User: The surface in question is a largely helical patch, with its adjoining loops, on a DUF4240 domain-containing protein from Paenibacillaceae. The binder that covers it is an antibody Fv.

The target sequence is: MDPINEEIIEWFHSVLRNKLSTKEFEQWLYDKEEILEESLGKDVYFRLINLNYNSKYVMDELEGQLTKILNYRSVEEFKIRDLLNRFVYIEEEFISSCSHIYRGYCNGYSFFRMIALKYIVFDYDDQLADPVKRSEFSRQYKDELLNEGLRLLSFFDSNEIEIISENEYVDKRHKDLKIEEQYWT

The starting binder is: VH: QVHLVQSGAEVKEPGSSVTVSCKASGGIFSNLIISWVRQAPGQGLEWMGGIFPFLGRSTSAQRFQGRVTFTADESTTTVYMDLSSLRSDDTAVYYCARLIEGPPSPDSRHPRFVMDSWGQGTLVTVSS VL: EIVMTQSPATLSLSSGERATLSCRASRSVGTGLAWYQQKPGQAPRLLIYDASTLATGFSARFAGSGSGTEFTLTISSLQSEDSAIYYCQQVYRFPRETFGQGTKVEIK

The two are predicted to dock like this:
């Protein structure tokens, strides 16, 4: 499958995030028929427009179709990849993404440990409510934490980390790559 | 496992300063979180503060604010506690301890750090 | 600051008896509670974390229980090597994790 246009990917992500209704998504499919057929192929496009958008189950079918197109293992994996991508690439979401990464860590995603701990230890008395402290945090840690975010994304690309269900994952990494989990020995 | 070895006992005059070292071996030094706890003779444990080498930051208990400083030297894998303006009631055994995180909880707003490895302790005696 | 209060101050029992140590928090700490054992002349050792999880290297004779504000450490059959001071610690609010004043356990 050829690389999919970034705009198309964002529409897919928007409906998966529930930021776009399934009815709005259906209308967009019709509005962009030519581009979508060219990018996805006629068979894939046809399967998307032939879903029953009046069904209360259409989101389940959309999730199945769209995660295959995006080459994700699950909607849960999409959500984690999206969080990491926003953390790395959207400057105005850097701090809020840290907060979500910390919650993911608390829910069981142990691979987030390095980002999560550096964030929460800095923000232990809600210090990041202060714009001066936000600037200090970013100046001191942003490059290091973005590099860690990129490192984690690479493990999803290689299937070394796989999200199997909400808050559960399989970690196939060699122990030397789990640097965020290493302790003194 | 992490092993923590502290500097030897000290006898100090009131008003002076003391530095206690804590050398860590094992593990990755930049990932360590080191806390300091003291124990006056016949008394309980009192948390003093700690240092987070991976953040380059330290924090101290309010009681010691302005008198205690924590520093770290990655090249020697050693952390230091400097306590100034010593008083006779600062006579205590000073421990360094490695913090590790207990299991996180979905409802946690803060990490749950416990002290799983302790140094042997350093007696500091402030003569009267 | 969360104040931790332990009772009794001293618990003197015969070998083989059951020891029960109490720890009370001034406000809820959930399950964010640890217990430490300190023998004379030694550094403390982590015994229990997360209120009830036994640390590596300790006998199953030690059990922690409780949540919120009331916590208990139980030693089911007291042995001579269990003679020590036991401290509870709230680990709910980093960095201001505070200790109880200790309970001394003695063998008669």
């Amino acid at each position: 499958m050829d690389p999919i246009n970034e705009e198309i990917i964002e529409w897919f992500h928007s409906v998966l995030r529930n930021k776009l209704s399934t009815k709005e998504f259906e209308q967009w499919l019709y509005d962009k028929e030519e581009i979508l057929e060219e990018s996805l192929g006629k068979d894939v496009y046809f399967r998307l427009i032939n879903l029953n958008y009046n069904s209360k189950y259409v989101m389940d079918e959309l999730e199945g179709q769209l995660t295959k197109i995006l080459n994700y293992r699950s909607v849960e994996e999409f959500k984690i990849r999206d969080l990491l991508n926003r953390f790395v690439y959207i400057e105005e979401e850097f701090i809020s993404s840290c907060s979500h990464i910390y919650r993911g860590y608390c829910n069981g995603y142990s691979f987030f440990r390095m980002i999560a701990l550096k964030y929460i230890v800095f923000d232990y008395d809600d210090q990041l409510a202060d714009p001066v402290k936000r600037s200090e945090f970013s100046r001191q840690y942003k490059d290091e934490l973005l590099n860690e975010g990129l490192r984690l994304l690479s493990f999803f690309d290689s299937n070394e980390i796989e999200i199997i269900s909400e808050n559960e994952y399989v970690d196939k990494r060699h122990k030397d790559l789990k640097i965020e989990e290493q302790y003194w020995t | 496992q992490v092993h923590l070895v502290q500097s030897g006992a000290e006898v100090k005059e009131p008003g002076s300063s003391v530095t206690v070292s804590c050398k860590a071996s094992g593990g990755i030094f930049s990932n360590l979180i080191i806390s300091w706890v003291r124990q006056a003779p016949g008394q309980g444990l009192e948390w003093m503060g700690g240092i987070f080498p991976f953040l380059g930051r330290s924090t101290s208990a309010q009681r010691f604010q302005g008198r205690v400083t924590f520093t770290a030297d990655e090249s020697t894998t050693t952390v230091y506690m400097d306590l100034s303006s010593l008083r006779s009631d600062d006579t205590a055994v000073y421990y360094c301890a490695r913090l590790i995180e207990g299991p996180p909880s979905p409802d946690s707003r803060h990490p749950r750090f416990v002290m799983d490895s302790w140094g042997q302790g350093t007696l500091v005696t402030v003569s009267s | 600051e969360i104040v931790m209060t332990q009772s009794p101050a001293t618990l003197s029992l015969s070998s083989g008896e059951r020891a029960t140590l109490s720890c009370r928090a001034s406000r809820s700490v959930g399950t964010g509670l640890a217990w430490y054992q300190q023998k004379p002349g030694q550094a403390p050792r982590l015994l229990i974390y997360d209120a009830s999880t036994l640390a590596t290297g300790f006998s199953a004779r030690f059990a922690g229980s409780g949540s919120g504000t009331e916590f208990t450490l139980t030693i089911s059959s007291l042995q001579s090597e269990d003679s020590a001071i036991y401290y509870c610690q709230q680990v709910y609010r980093f960095p201001r994790e505070t200790f109880g004043q200790g309970t001394k356990v003695e063998i008669k």

How should I read the comparisons?

Advisor: Every structure and binding effect here is computed, not measured. Each variant is compared with the parent sequence, the best design up to that point. Numbering runs sequentially along each chain, without an antibody numbering scheme, and binder residues are marked heavy or light.

User: What does R to M at heavy position 57, in CDR-H2, do?

Advisor: It brings a large predicted gain and becomes the parent sequence. The starting design cannot be placed reliably on the target, whereas heavy M57 settles against target K118, V121, F122 and Y141. A flexible, uncharged side chain plausibly suits this mostly hydrophobic patch, where arginine would bring a positive charge near a lysine.

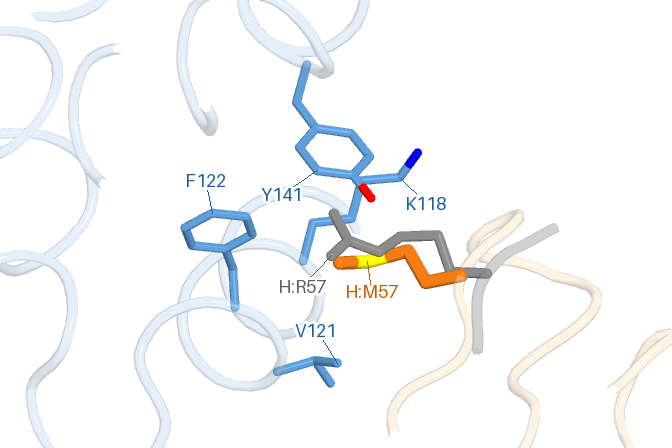
Heavy R to M at position 57 is shown by target K118, V121, F122 and Y141, with the old side chain gray, the new one orange and target residues blue. Only one of the repeated predictions is pictured each time, with dashes for its possible hydrogen bonds; some don't hold up in repeat predictions, and the text doesn't count them.

User: What about heavy F to W at position 54 and L to M at position 55, with light F to I at position 94?

Advisor: The modelled interface deteriorates, so the parent sequence stays. Heavy F54 lies against target R113, M114, L117 and Y183, but tryptophan keeps only Y183. Heavy M55 still touches target K118, yet loses the leucine's backbone hydrogen bond to it and its contact with L117. In CDR-L3, light I94 gives up target V121. Thinner packing may explain the loss, though no single substitution can be blamed.

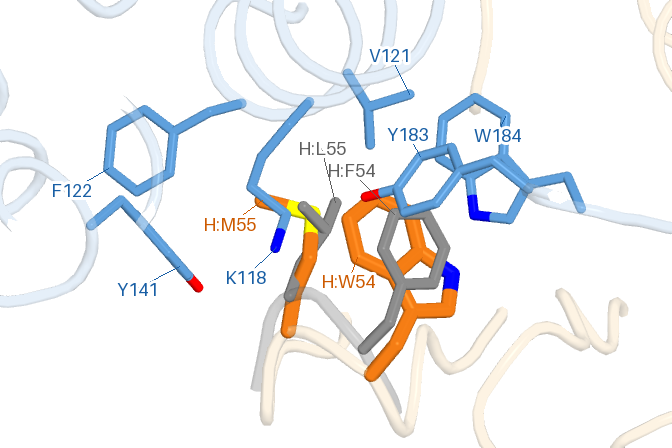
Heavy F to W at position 54 and L to M at position 55 appear with target K118, V121, F122, Y141, Y183 and W184.

User: Suppose heavy L to M at position 55 comes with heavy S to N at position 30 and N to H at position 31, in CDR-H1.

Advisor: That variant is predicted to weaken binding and is set aside. Heavy M55 preserves the leucine's contacts this time, and heavy H31 keeps the hydrogen bond to the backbone of target Q182 while adding packing there. Heavy N30 loses a faint touch on target Y183, and farther away heavy Q65 loses its hydrogen bond to target Y124. These small changes do not clearly explain the result.

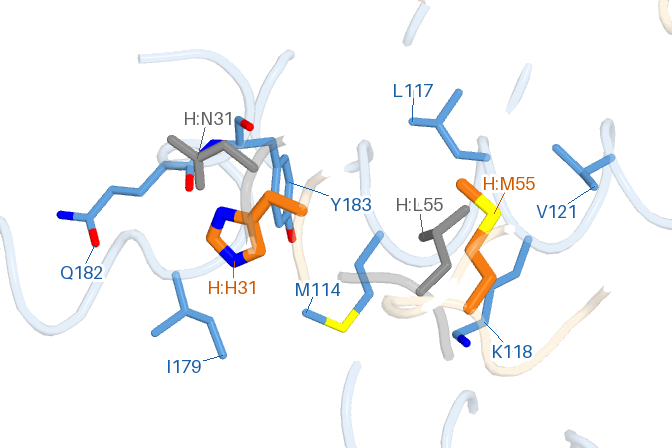
Heavy L to M at position 55 and N to H at position 31 are drawn with target M114, L117, K118, V121, Q182 and Y183.

User: And R to N at light position 96, in CDR-L3?

Advisor: It is predicted to be neutral and is not kept. The arginine rests against target Y124 and D125 and forms a salt bridge with D125. Asparagine offers a hydrogen bond to D125 instead, which suggests that positive charge is dispensable here.

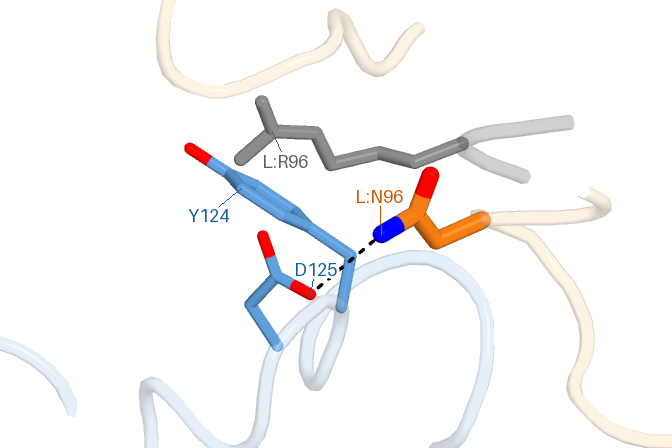
Light R to N at position 96 is shown beside target Y124 and D125.

User: How does S to K at heavy position 30 fare?

Advisor: Predicted affinity is essentially unchanged, as is the parent sequence. The serine only grazes target Y183, and lysine finds no lasting partner, as fits a position at the rim. Heavy L55 picks up target M114, with no evident benefit.

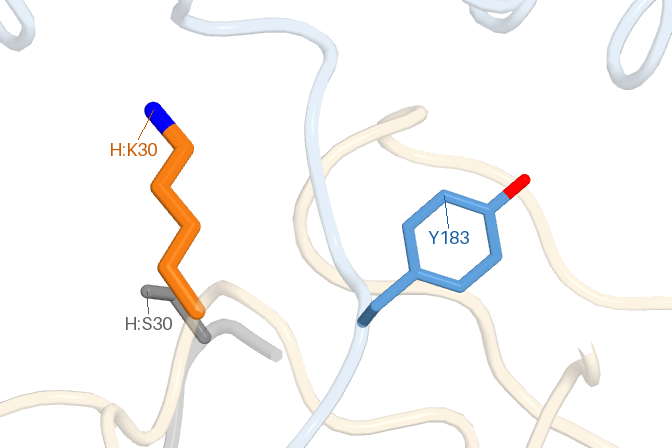
Heavy S to K at position 30 is drawn with target Y183.

User: What happens with F to W at heavy position 54 alone?

Advisor: The modelled interface holds about level, and the substitution is not adopted. Tryptophan keeps target R113, L117 and Y183 but loses M114, while heavy P103 gains contact with target W184. The larger ring seems tolerated, so the earlier loss involving it probably comes from the accompanying substitutions or their combination.

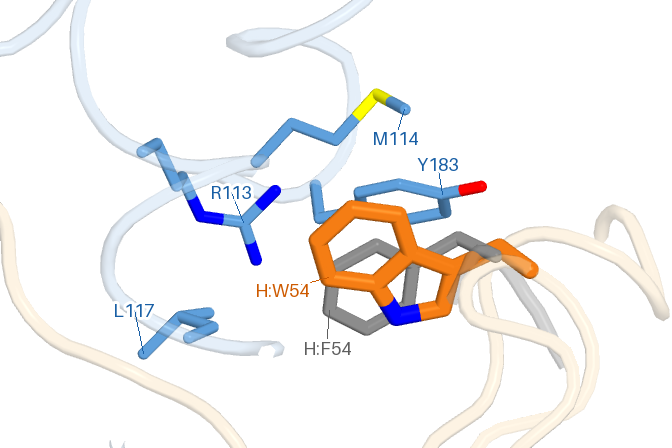
Heavy F to W at position 54 appears among target R113, M114, L117 and Y183.

User: What of heavy L to Q at position 55 and P to D at position 104, with light R to H at position 93?

Advisor: The variant is predicted to be strongly deleterious and is dropped. It has no dependable placement on the target, so its contacts are unknown. In the parent sequence, heavy L55 sits against target L117 and K118, heavy P104 in CDR-H3 against target Y105, C106 and W184, and light R93 pairs with target D126. Making nonpolar side chains polar and removing a positive charge could each cost something, but their effects cannot be separated.

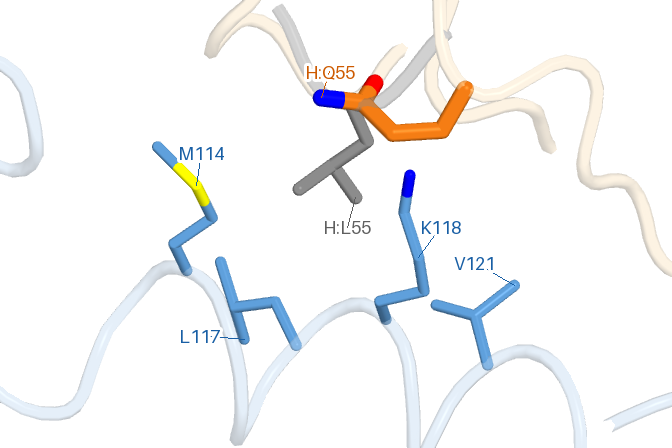
Heavy L to Q at position 55 is shown with target M114, L117, K118 and V121.

User: How about L to F at heavy position 55 by itself?

Advisor: Predicted affinity falls, so leucine stays. Phenylalanine retains the packing against target L117 and K118 and the backbone hydrogen bond to K118. However, neighbouring heavy F54 loses target R113 and L117, suggesting that the bulkier ring displaces it.

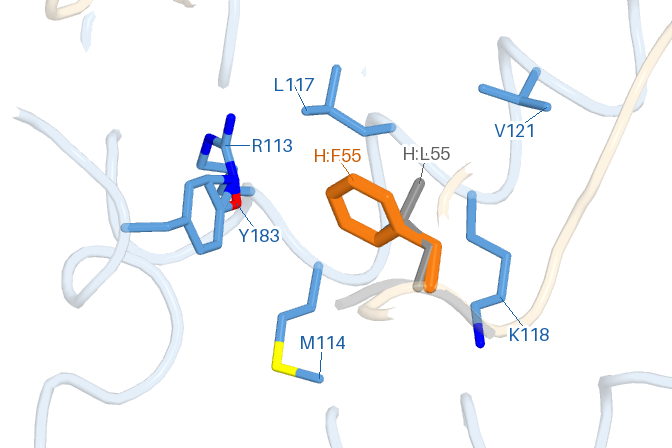
Heavy L to F at position 55 is drawn with target R113, M114, L117, K118, V121 and Y183.

User: And L to V at heavy position 55?

Advisor: This is also a predicted loss and is not kept. Valine still reaches target L117 and K118, but the backbone hydrogen bond disappears, perhaps because the shorter, beta-branched side chain seats the loop differently. With both a larger and a smaller residue faring worse, shape appears to matter here as well as hydrophobicity.

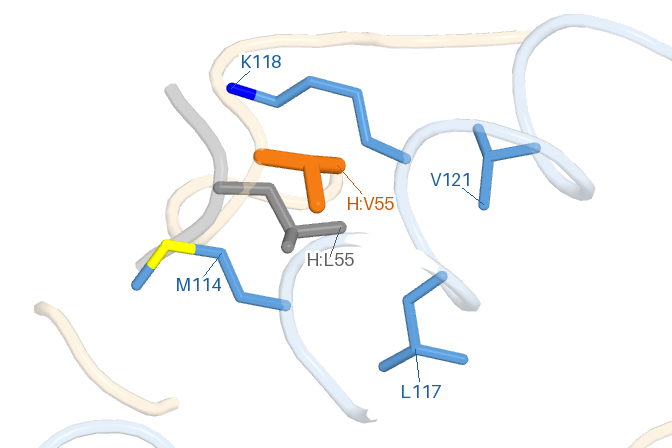
Heavy L to V at position 55 is shown near target M114, L117, K118 and V121.

User: What does P to V at heavy position 111, in CDR-H3, do?

Advisor: It is predicted to strengthen binding and joins heavy M57 in the parent sequence. Proline contacts only target Y102. Valine keeps that contact, extends to target Y105 and L117, and makes a backbone hydrogen bond to Y102. Replacing proline frees a backbone NH and relaxes the loop, which may allow this closer fit.

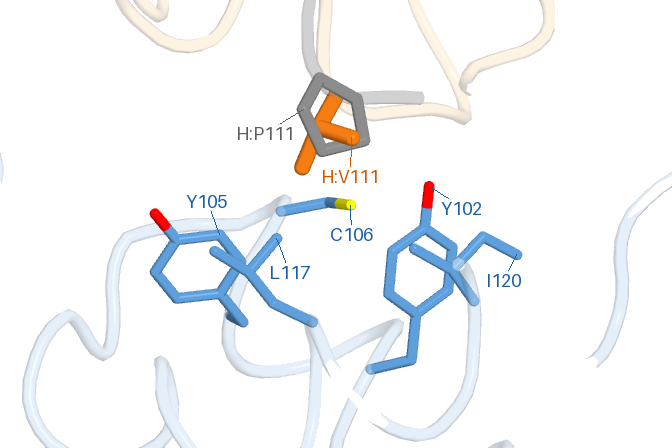
Heavy P to V at position 111 appears with target Y102, Y105, C106, L117 and I120.

User: What if heavy L to M at position 55 is combined with light R to I at position 93 and F to W at position 94?

Advisor: The modelled interface deteriorates sharply, and the parent sequence stands. Light I93 cannot form the arginine's salt bridges with target D123 and D126, though light W94 meets target V121 more firmly than phenylalanine does. The binder shifts, with heavy M55 leaving target M114 and L117 for V121 and Y141, and its backbone hydrogen bond moving from K118 to Y141.

Heavy M57 also loses target K118, heavy V111 loses target L117, and heavy H110 loses its hydrogen bond to target Y102. New packing between heavy E101 and target R113 evidently does not compensate. The lost charge pairing is a plausible contributor, but it is not isolated.

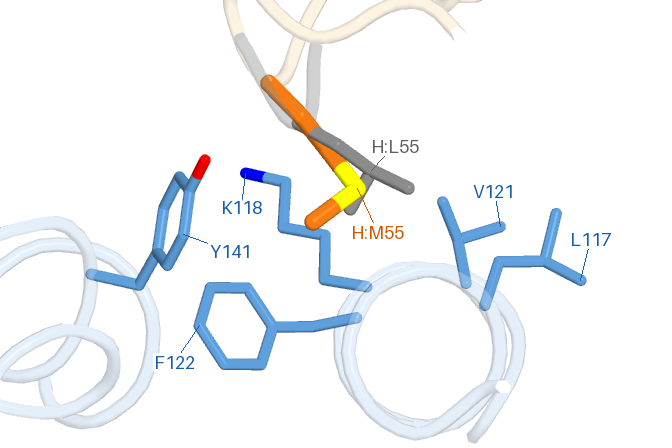
Heavy L to M at position 55 is drawn with target L117, K118, V121, F122 and Y141.

User: What about heavy I to T at position 28 and R to P at position 109, with light F to Y at position 94?

Advisor: Predicted affinity rises, and all three enter the parent sequence. Light Y94 rests against target V121, where phenylalanine only brushes I120 and V121, and heavy P103 gains target W184. Heavy position 28 has no stable target contact with either residue, and heavy P109 skims target Y102 and C106 just as arginine does. Firmer aromatic packing or a stiffer CDR-H3 might help, but the credit belongs to the set.

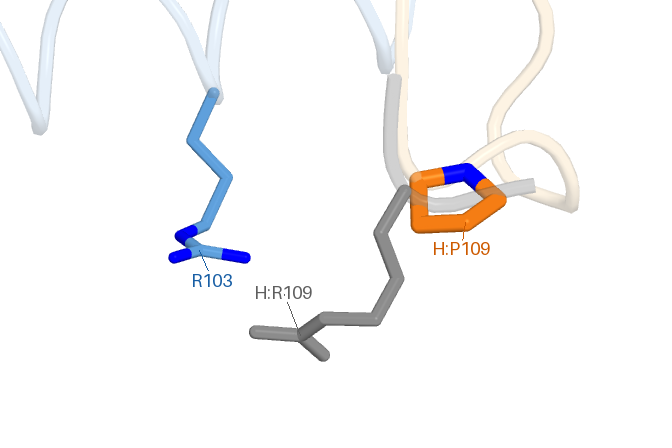
Heavy R to P at position 109 is shown beside target R103.

User: And heavy G to L at position 102 and V to T at position 114, with light R to P at position 96?

Advisor: Together they are predicted to be neutral, and none is carried forward. Heavy L102 loses the glycine's faint contact with target Y183 and W184, heavy T114 leaves W184, and light P96 gives up the salt bridge with target D125. Heavy P103 also loses target W184, while the hydrogen bonds from heavy S105 to target C106 and heavy H110 to target Y102 vanish. New contacts may offset this, since heavy V2 and L32 now meet target W184 and heavy N31 lies against target Q182.

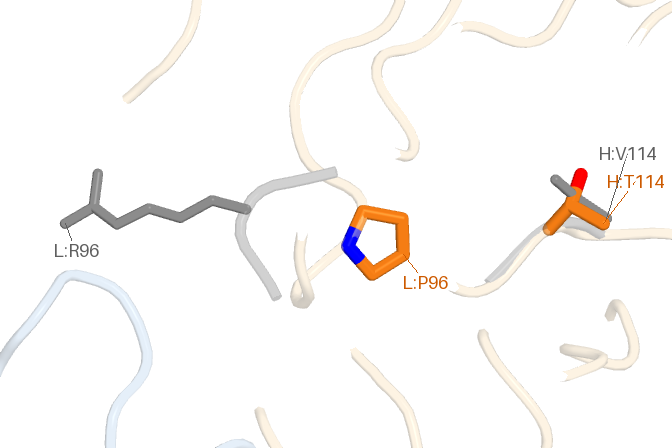
Light R to P at position 96 and heavy V to T at position 114 are shown with no target residue close enough to draw.

User: What does R to K at light position 93 do?

Advisor: Predicted affinity hardly moves, so arginine remains. Lysine keeps the salt bridge with target D126 but not with D123. Retaining a positive charge by this acidic stretch may be enough.

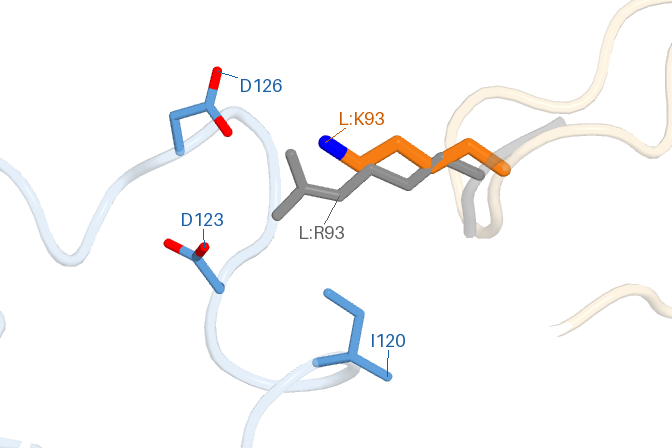
Light R to K at position 93 appears with target I120, D123 and D126.

User: Which design comes out best overall?

Advisor: It has heavy I to T at position 28, R to M at position 57, R to P at position 109 and P to V at position 111, plus light F to Y at position 94. The predicted gain over the start is large, although confidence in the modelled interface is only moderate.

Its sequence is: VH: QVHLVQSGAEVKEPGSSVTVSCKASGGTFSNLIISWVRQAPGQGLEWMGGIFPFLGMSTSAQRFQGRVTFTADESTTTVYMDLSSLRSDDTAVYYCARLIEGPPSPDSPHVRFVMDSWGQGTLVTVSS VL: EIVMTQSPATLSLSSGERATLSCRASRSVGTGLAWYQQKPGQAPRLLIYDASTLATGFSARFAGSGSGTEFTLTISSLQSEDSAIYYCQQVYRYPRETFGQGTKVEIK

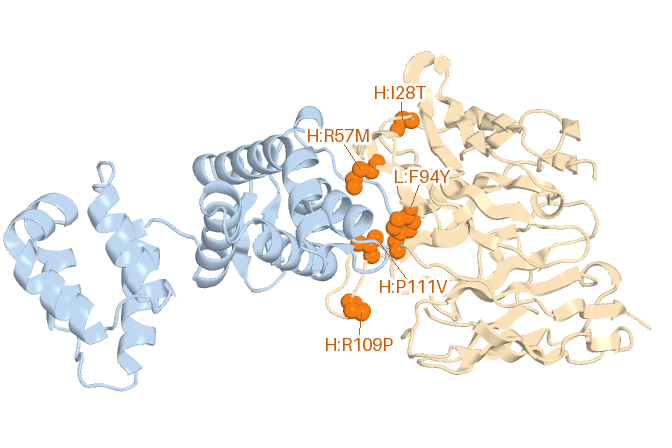
The whole final complex is shown with the target pale blue, the binder pale orange and side chains that differ from the start as orange spheres.

User: What does this target want from a binder?

Advisor: The predictions favor nonpolar packing from CDR-H2 along the helical stretch from target R113 to F122. That means methionine at heavy 57, leucine at heavy 55 and an aromatic ring at heavy 54. In CDR-H3 they favor valine at heavy 111, against target Y102, Y105 and L117. Heavy E101 pairs with target R113, and heavy P103 and P104 cover target Y183, with P103 also reaching W184, though none of these is varied alone.

On the light chain, the predictions favor arginine or lysine at 93 near target D126, and the best design has tyrosine at 94 against target V121. Light 96 and heavy 30 look more permissive. The choices to avoid are arginine at heavy 57, proline at heavy 111 and the tested replacements for heavy L55, of which phenylalanine and valine are each predicted to be deleterious alone. Removing the charge at light 93 also looks risky, although that evidence comes only from combined substitutions.